# Nanobody Substitutions Against a Molybdopterin-Binding Domain Protein

The target was an oxidoreductase molybdopterin-binding domain-containing protein from Thermoplasmata.

Target sequence, numbered sequentially from 1: MNKKEAIVSAVAFFLLATGITSNAYLHLRHIEKGDYISIGNEKVYIDDIFETCGIMTFEVNEKGVMKNYTGALLSDIINMSHIENPQEHKYVIIASDGYQKTVEWKDMMNGIITEEKRIIFPNLPRAFWIRDVIKIEVM

Starting nanobody, numbered the same way: EVQLQASGGGLVQAGGSLRLSCAASRSLSDFRYVGWYRQAPGKQRELVASINKVGKTAYPDSVKGRFAISRDNAENTVYLQMNSLKPEDTAVYYCNTFDRRKREFWGQGTQVTVSS

Every structure and binding effect described here was computed, not measured at the bench.

## CDR1 position 33

Trial 1 made a single substitution in CDR1 of the starting design, Y33F. This form of the binder was predicted to grip the target far less tightly than the incumbent, the starting design itself. Tyr33 had packed against target Phe50 and Ile55; with Phe33, no reliable placement was modelled. The change removed only a hydroxyl group, and the contacts listed for Tyr33 were nonpolar, so they do not explain so large a loss.

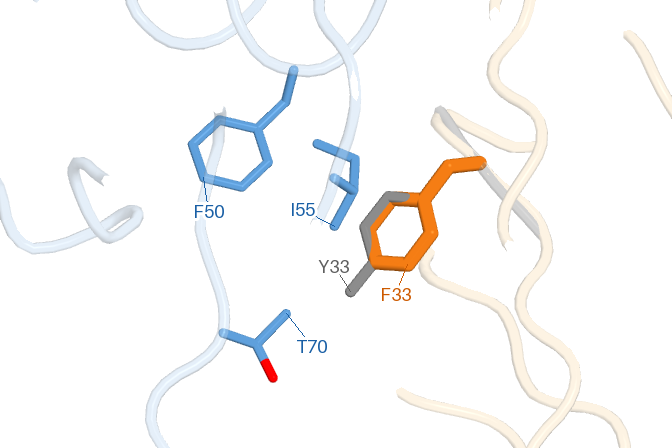
Close-up of Y33F, with the old side chain in gray, the new one in orange and target residues Phe50, Ile55 and Thr70 in blue. In every panel, a dashed line is a polar contact in that particular model; only those that persist from model to model count as bonds in the text.

Trial 2 combined Y33F with three CDR2 substitutions, as Y33F/V54Y/A58G/Y59F. Against the target, this form was predicted to perform far worse than the incumbent. Before the change, Val54 packed on target Thr52, Ala58 on Gly54 and Met56, and Tyr59 made only marginal contact with Met56. None of these contacts could be traced in the variant, whose modelled pose was unreliable. Y33F had already scored poorly alone, so the effect of the other three cannot be separated.

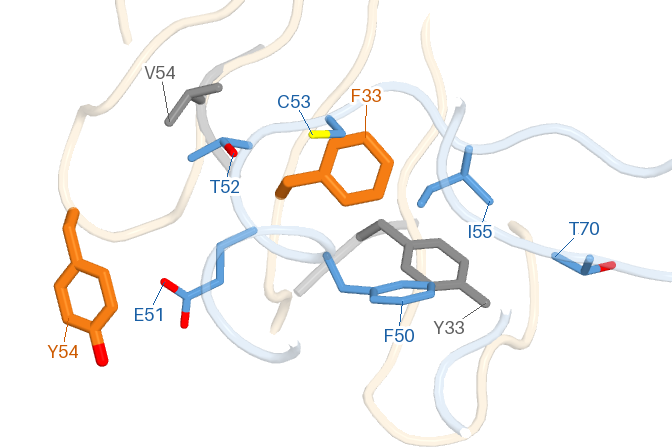
Close-up of Y33F and V54Y, with target residues Phe50, Glu51, Thr52, Cys53, Ile55 and Thr70.

Trial 3 tested Y33R, again on the starting design. One would expect this variant to bind the target much more weakly than the incumbent. Arginine replaced an aromatic ring with a long, charged chain beside target Phe50 and Ile55, probably a poor match for those nonpolar side chains. The model gave no trustworthy pose in which to check this.

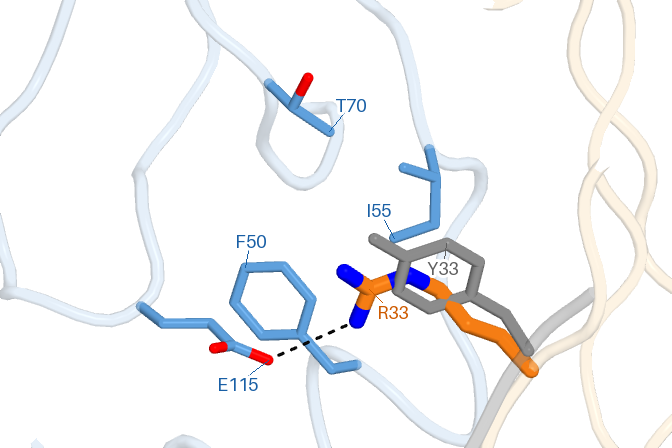
Close-up of Y33R, with target residues Phe50, Ile55, Thr70 and Glu115.

## CDR2 alongside target residues 51 to 55

Trial 4 joined three CDR2 substitutions to one in CDR3, as N52L/K56R/Y59P/R100K. Under this variant, interaction with the target was predicted to be strongly disfavoured. In the incumbent, the Asn52 side chain hydrogen-bonded to the backbone of target Glu51, Thr52 and Cys53, Lys56 formed a salt bridge with Asp76, and Arg100 formed one with Glu51. Leucine cannot make the hydrogen bonds of asparagine, which may have contributed, but K56R and R100K kept their positive charge. With four changes and no dependable pose, blame cannot be assigned.

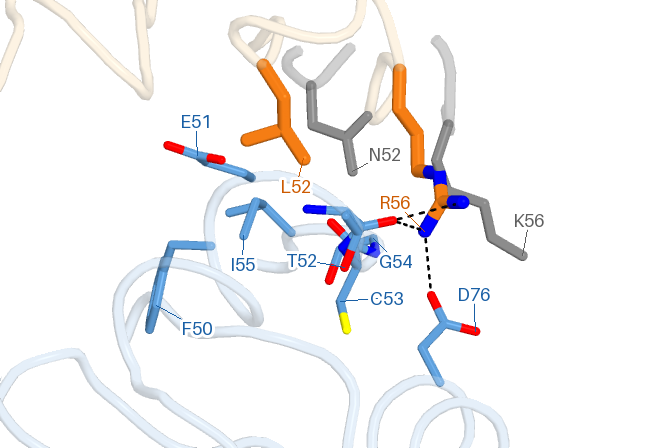
Close-up of N52L and K56R, with target residues Phe50, Glu51, Thr52, Cys53, Gly54, Ile55 and Asp76.

Trial 5 changed one CDR2 residue, S50Y. With it, the binder was predicted to hold the target far less firmly than the incumbent. Ser50 had packed on target Ile55 while its side chain hydrogen-bonded to that residue's backbone. Tyrosine also carries a hydroxyl, so its much greater bulk is the likelier problem, although the variant's placement was too uncertain to show a clash.

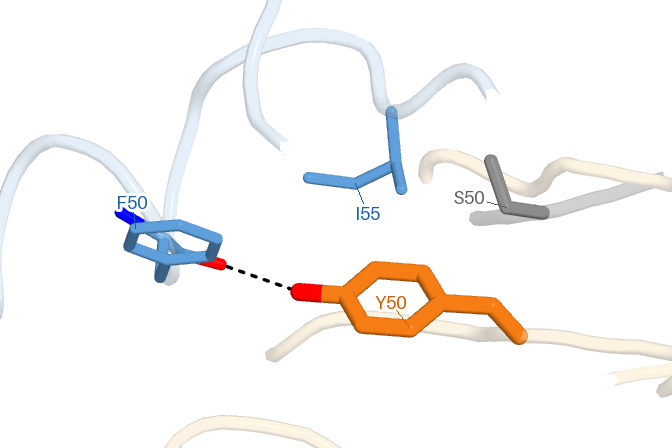
Close-up of S50Y, with target residues Phe50 and Ile55.

Trial 6 made the single CDR2 substitution N52A. This form was predicted to grip the target far more tightly than the incumbent, and N52A was carried forward. Asn52 gave up its side-chain hydrogen bonds to the backbone of target Glu51, Thr52 and Cys53, and Ala52 kept only packing on Thr52. Neighbouring Val54 gained a backbone-to-backbone hydrogen bond with Glu51. The smaller side chain may have let this stretch settle differently, but the contacts alone do not account for so large a gain.

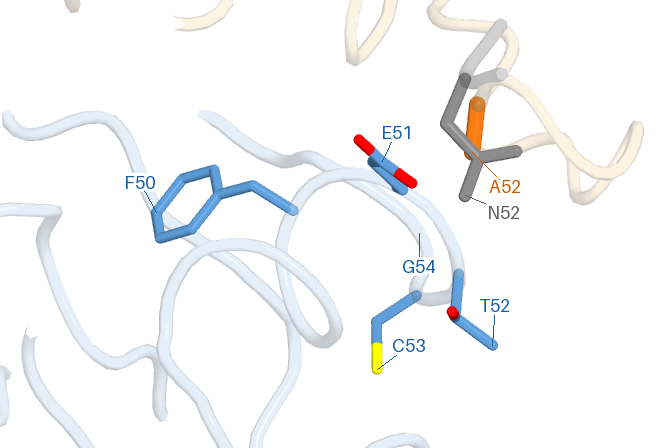
Close-up of N52A, with target residues Phe50, Glu51, Thr52, Cys53 and Gly54.

## CDR1, CDR2 and CDR3 in combination

Trial 7 placed R32I/S50F/A58E/R100G on the Ala52 incumbent, spanning all three CDRs. Against the target, this form was predicted to perform far worse than the incumbent. Arg32 had formed salt bridges with target Asp47 and Glu115 and packed on Phe50 and Glu51. Isoleucine has no charge with which to replace those bridges, a probable cost, while S50F and A58E added bulk at two contact positions. No sound pose emerged to divide the loss among the four.

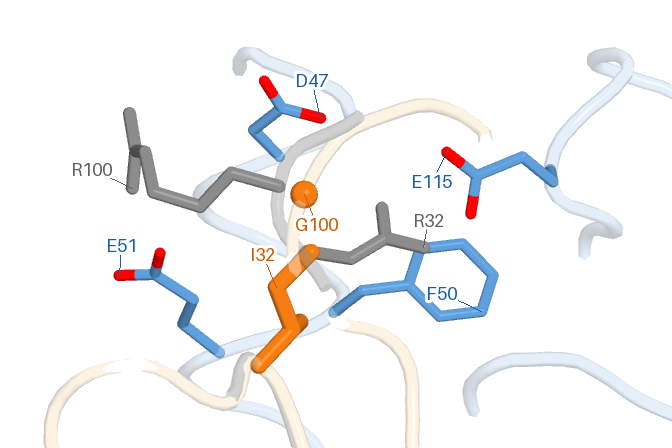
Close-up of R32I and R100G, laid onto the earlier design's pose, with target residues Asp47, Phe50, Glu51 and Glu115.

Trial 8 combined A52V and Y59W in CDR2 with R100K and K102F in CDR3. One would expect this variant to bind the target much more weakly than the incumbent. Val52 extended its packing to target Glu51 and Ile55, and Phe102 packed on Phe50 and Glu115. However, Lys102 had formed a salt bridge with Glu115, which phenylalanine cannot make. Arg32 also exchanged its Glu115 salt bridge for one with Glu51, and Tyr33 lost its packing on Phe50. Lost charge pairing is a plausible contributor.

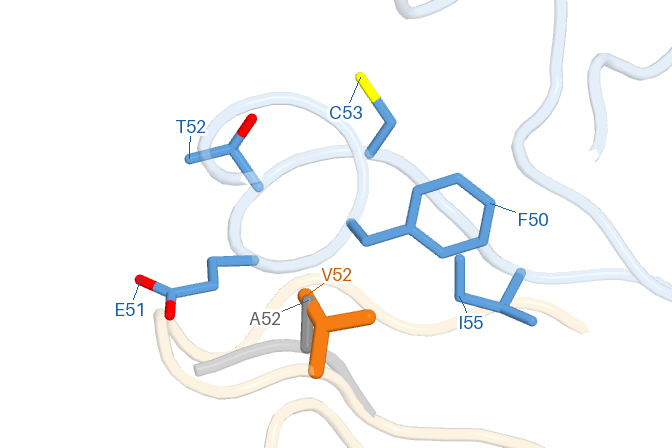
Close-up of A52V, with target residues Phe50, Glu51, Thr52, Cys53 and Ile55.

Trial 9 returned to CDR2 position 50 with S50L alone. Interaction with the target was predicted to be strongly disfavoured. Leucine is bulkier than serine and cannot supply the side-chain hydrogen bond to the backbone of target Ile55. Either difference could matter, and the modelled pose was too unsure to tell them apart.

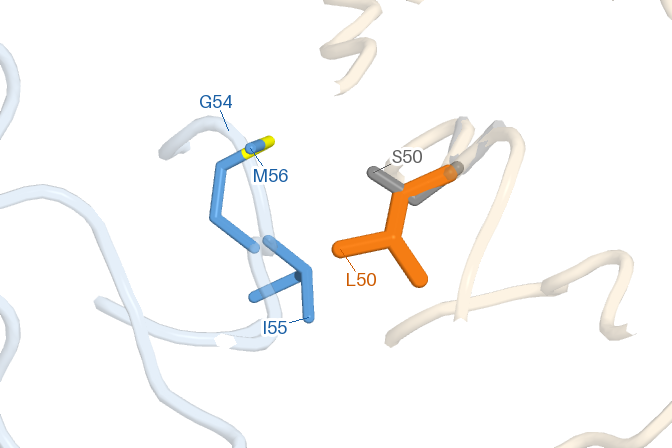
Close-up of S50L, laid onto the earlier design's pose, with target residues Gly54, Ile55 and Met56.

Trial 10 combined K53E/V54L/Y59F in CDR2 with K102Y in CDR3. With these substitutions, the binder was predicted to hold the target far less firmly than the incumbent. Lys53 had packed on target Glu51, and Lys102 had paired with Glu115. K53E set negative charge near negative charge, and K102Y removed a positive partner; both probably hurt. The complex was not modelled reliably, so their shares remain unknown.

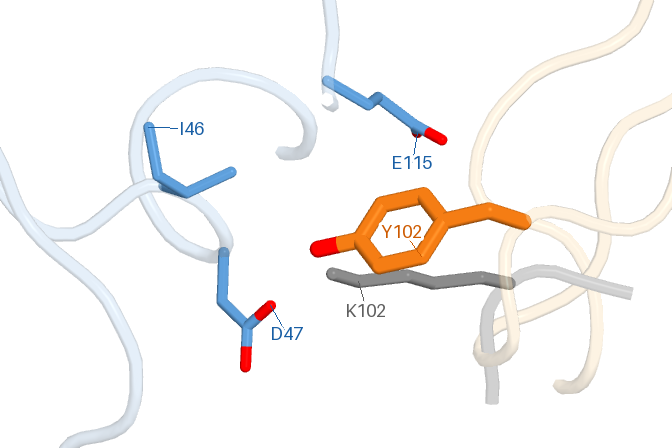
Close-up of K102Y, with target residues Ile46, Asp47 and Glu115.

## Charged and polar positions across the CDRs

Trial 11 made K56R/Y59G in CDR2 and F98Q in CDR3. This form was predicted to grip the target more tightly than the incumbent, and all three substitutions were carried forward. Arg56 preserved both the packing on target Cys53 and the salt bridge with Asp76. Gly59 still made only slight contact with Met56, while Gln98 came marginally near Glu115, where Phe98 had made no steady contact. These small differences do not show which substitution helped.

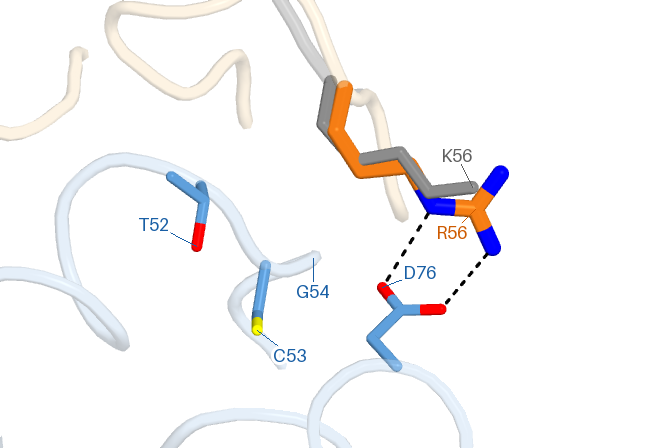
Close-up of K56R, with target residues Thr52, Cys53, Gly54 and Asp76.

Trial 12 combined R32K/V34T in CDR1, S50N in CDR2 and K102R in CDR3. Against the target, this form was predicted to perform better than the incumbent, and all four substitutions were carried forward. Lys32 kept the salt bridges with target Asp47 and Glu115, and Asn50 kept the side-chain hydrogen bond to the backbone of Ile55. Arg102 gained salt bridges with Asp35 and Asp47, and its side chain hydrogen-bonded to the backbone of Glu115. Residue 34 had no steady target contact before or after. Framework contacts shifted too: Tyr37 gained a hydrogen bond to Thr57, while Gln44 and Arg45 lost theirs to Met66 and Asn68. The added charge pairing at Arg102 may explain part of the gain.

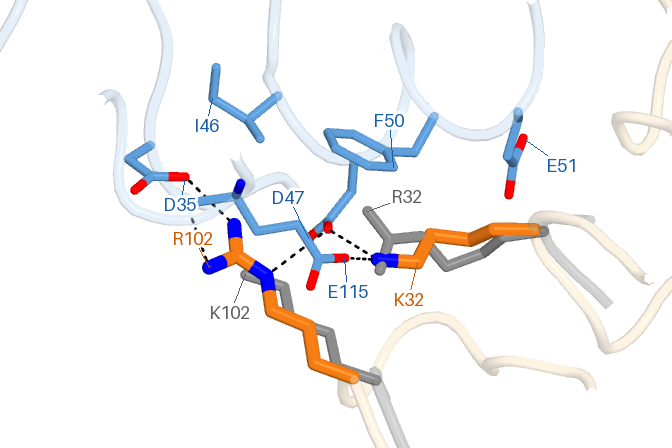
Close-up of R32K and K102R, with target residues Asp35, Ile46, Asp47, Phe50, Glu51 and Glu115.

Trial 13 tested K32R/N50S/Q98R/R102K, which restored three earlier residues and introduced Arg98. One would expect this variant to bind the target more weakly than the incumbent. Arg32 and Ser50 matched the contacts of Lys32 and Asn50, and Arg98 gained a salt bridge with target Glu115. Lys102, however, lost the salt bridges with Asp35 and Asp47, and Arg100 lost its own with Asp48. The net loss of charge pairing may underlie the result, though four changes came together.

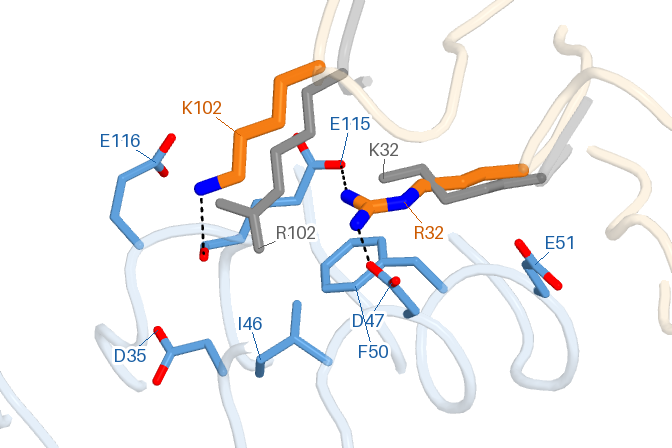
Close-up of K32R and R102K, with target residues Asp35, Ile46, Asp47, Phe50, Glu51, Glu115 and Glu116.

## CDR2 from residue 50 to residue 59

Trial 14 concentrated four substitutions in CDR2, N50D/K53H/V54A/G59N. Under this variant, interaction with the target was predicted to be strongly disfavoured. In the incumbent, Lys53 formed a salt bridge with target Glu51, and Val54 packed on Glu51 and Thr52. N50D added negative charge close to an acidic stretch of the target, and K53H weakened a positive one, so poorer electrostatics are a reasonable inference. No firm pose was available to test it.

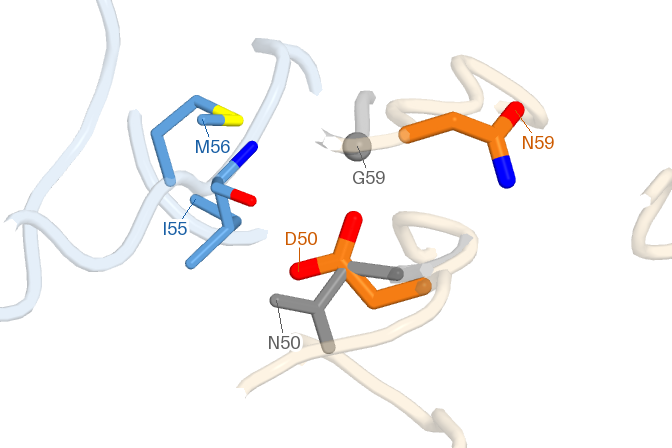
Close-up of N50D and G59N, laid onto the earlier design's pose, with target residues Ile55 and Met56.

Trial 15 isolated CDR2 position 53 with K53L. With it, the binder was predicted to hold the target far less firmly than the incumbent. Leucine is similar in reach to part of the lysine chain but has no charge, so it could not maintain the salt bridge with target Glu51. That loss is the simplest explanation, though the variant's pose was not dependable.

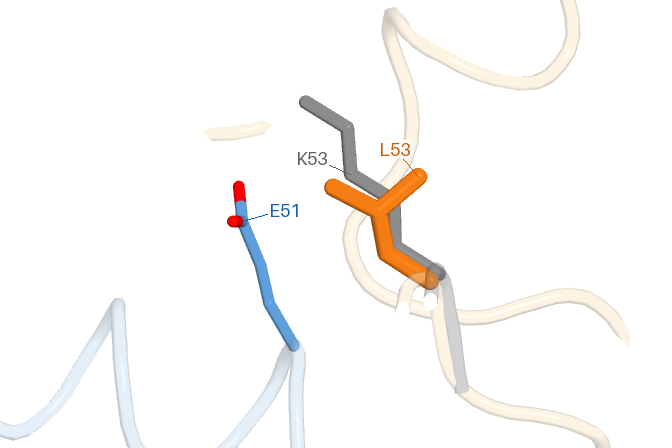
Close-up of K53L, laid onto the earlier design's pose, with target residue Glu51.

Trial 16 restored four earlier residues at once, K32R/A52N/R56K/R102K. This form was predicted to grip the target far less tightly than the incumbent. Asn52 recovered its side-chain hydrogen bonds to the backbone of target Glu51, Thr52 and Cys53, but Val54 lost its backbone hydrogen bond with Glu51. Lys56 kept the salt bridge with Asp76, whereas Lys102 lost those with Asp35 and Asp47. Fewer charge pairs at residue 102 may have contributed, but the contacts do not separate the four effects.

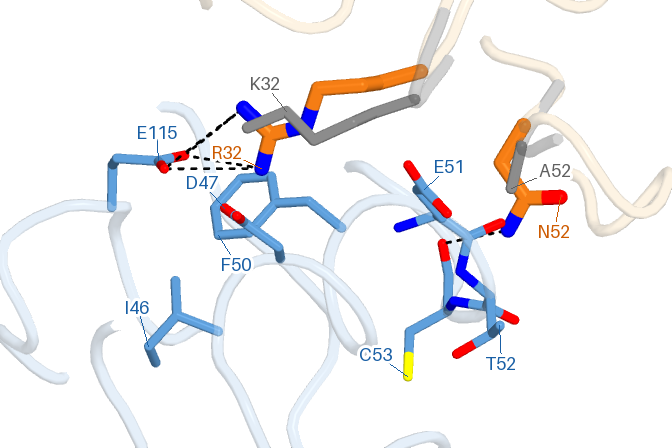
Close-up of K32R and A52N, with target residues Ile46, Asp47, Phe50, Glu51, Thr52, Cys53 and Glu115.

Trial 17 made V54L/R56S/A58S in CDR2. Against the target, this form was predicted to perform far worse than the incumbent. Ser56 is short and uncharged, and the salt bridge with target Asp76 disappeared, a likely cost. Ser58 gained a side-chain hydrogen bond to the backbone of Ile55 but lost packing on Met56. Leu54 kept its backbone bond with Glu51 but no longer packed on that residue, and Tyr33 lost its contact with Ile55.

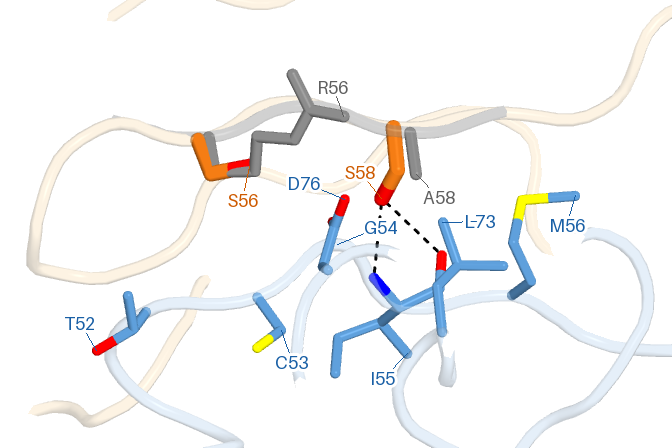
Close-up of R56S and A58S, with target residues Thr52, Cys53, Gly54, Ile55, Met56, Leu73 and Asp76.

The overall best was the design from trial 12, predicted to bind far better than the starting nanobody. It carried R32K/V34T/S50N/N52A/K56R/Y59G/F98Q/K102R.

Final nanobody: EVQLQASGGGLVQAGGSLRLSCAASRSLSDFKYTGWYRQAPGKQRELVANIAKVGRTAGPDSVKGRFAISRDNAENTVYLQMNSLKPEDTAVYYCNTQDRRRREFWGQGTQVTVSS

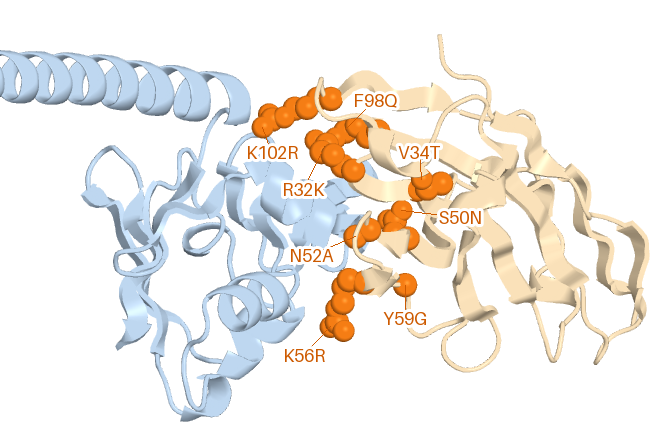
The whole final complex, with the target in pale blue, the binder in pale orange and the side chains that differ from the start as orange spheres.

## What this target wants from a binder

The predictions favor a positively charged rim facing the target's acidic residues. Binder position 32 suits lysine or arginine near Asp47 and Glu115, and position 56 suits either near Asp76. Position 102 appears to prefer arginine, which can also reach Asp35, although it was tested only in combinations. At position 53, lysine beside Glu51 is the safest choice: leucine failed alone in the predictions, and glutamate and histidine failed within combinations. Arginine at position 100 also pairs with acidic residues, but its replacements were never isolated.

Between these charges, the side chains should be chosen for fit. Tyrosine is favored at position 33, where even phenylalanine was predicted to be much poorer. Position 50 calls for a small or modest, uncharged polar residue, serine or asparagine, that can hydrogen-bond to the backbone of Ile55; tyrosine and leucine are best avoided. Alanine is favored at position 52, even over an asparagine with more hydrogen bonds, a reminder that counting contacts can mislead. Valine at 54 and alanine at 58 are sensible to keep, but the evidence there comes only from combined changes. Above all, the predictions advise against bulk at position 50 and against losing positive charge opposite the acidic residues.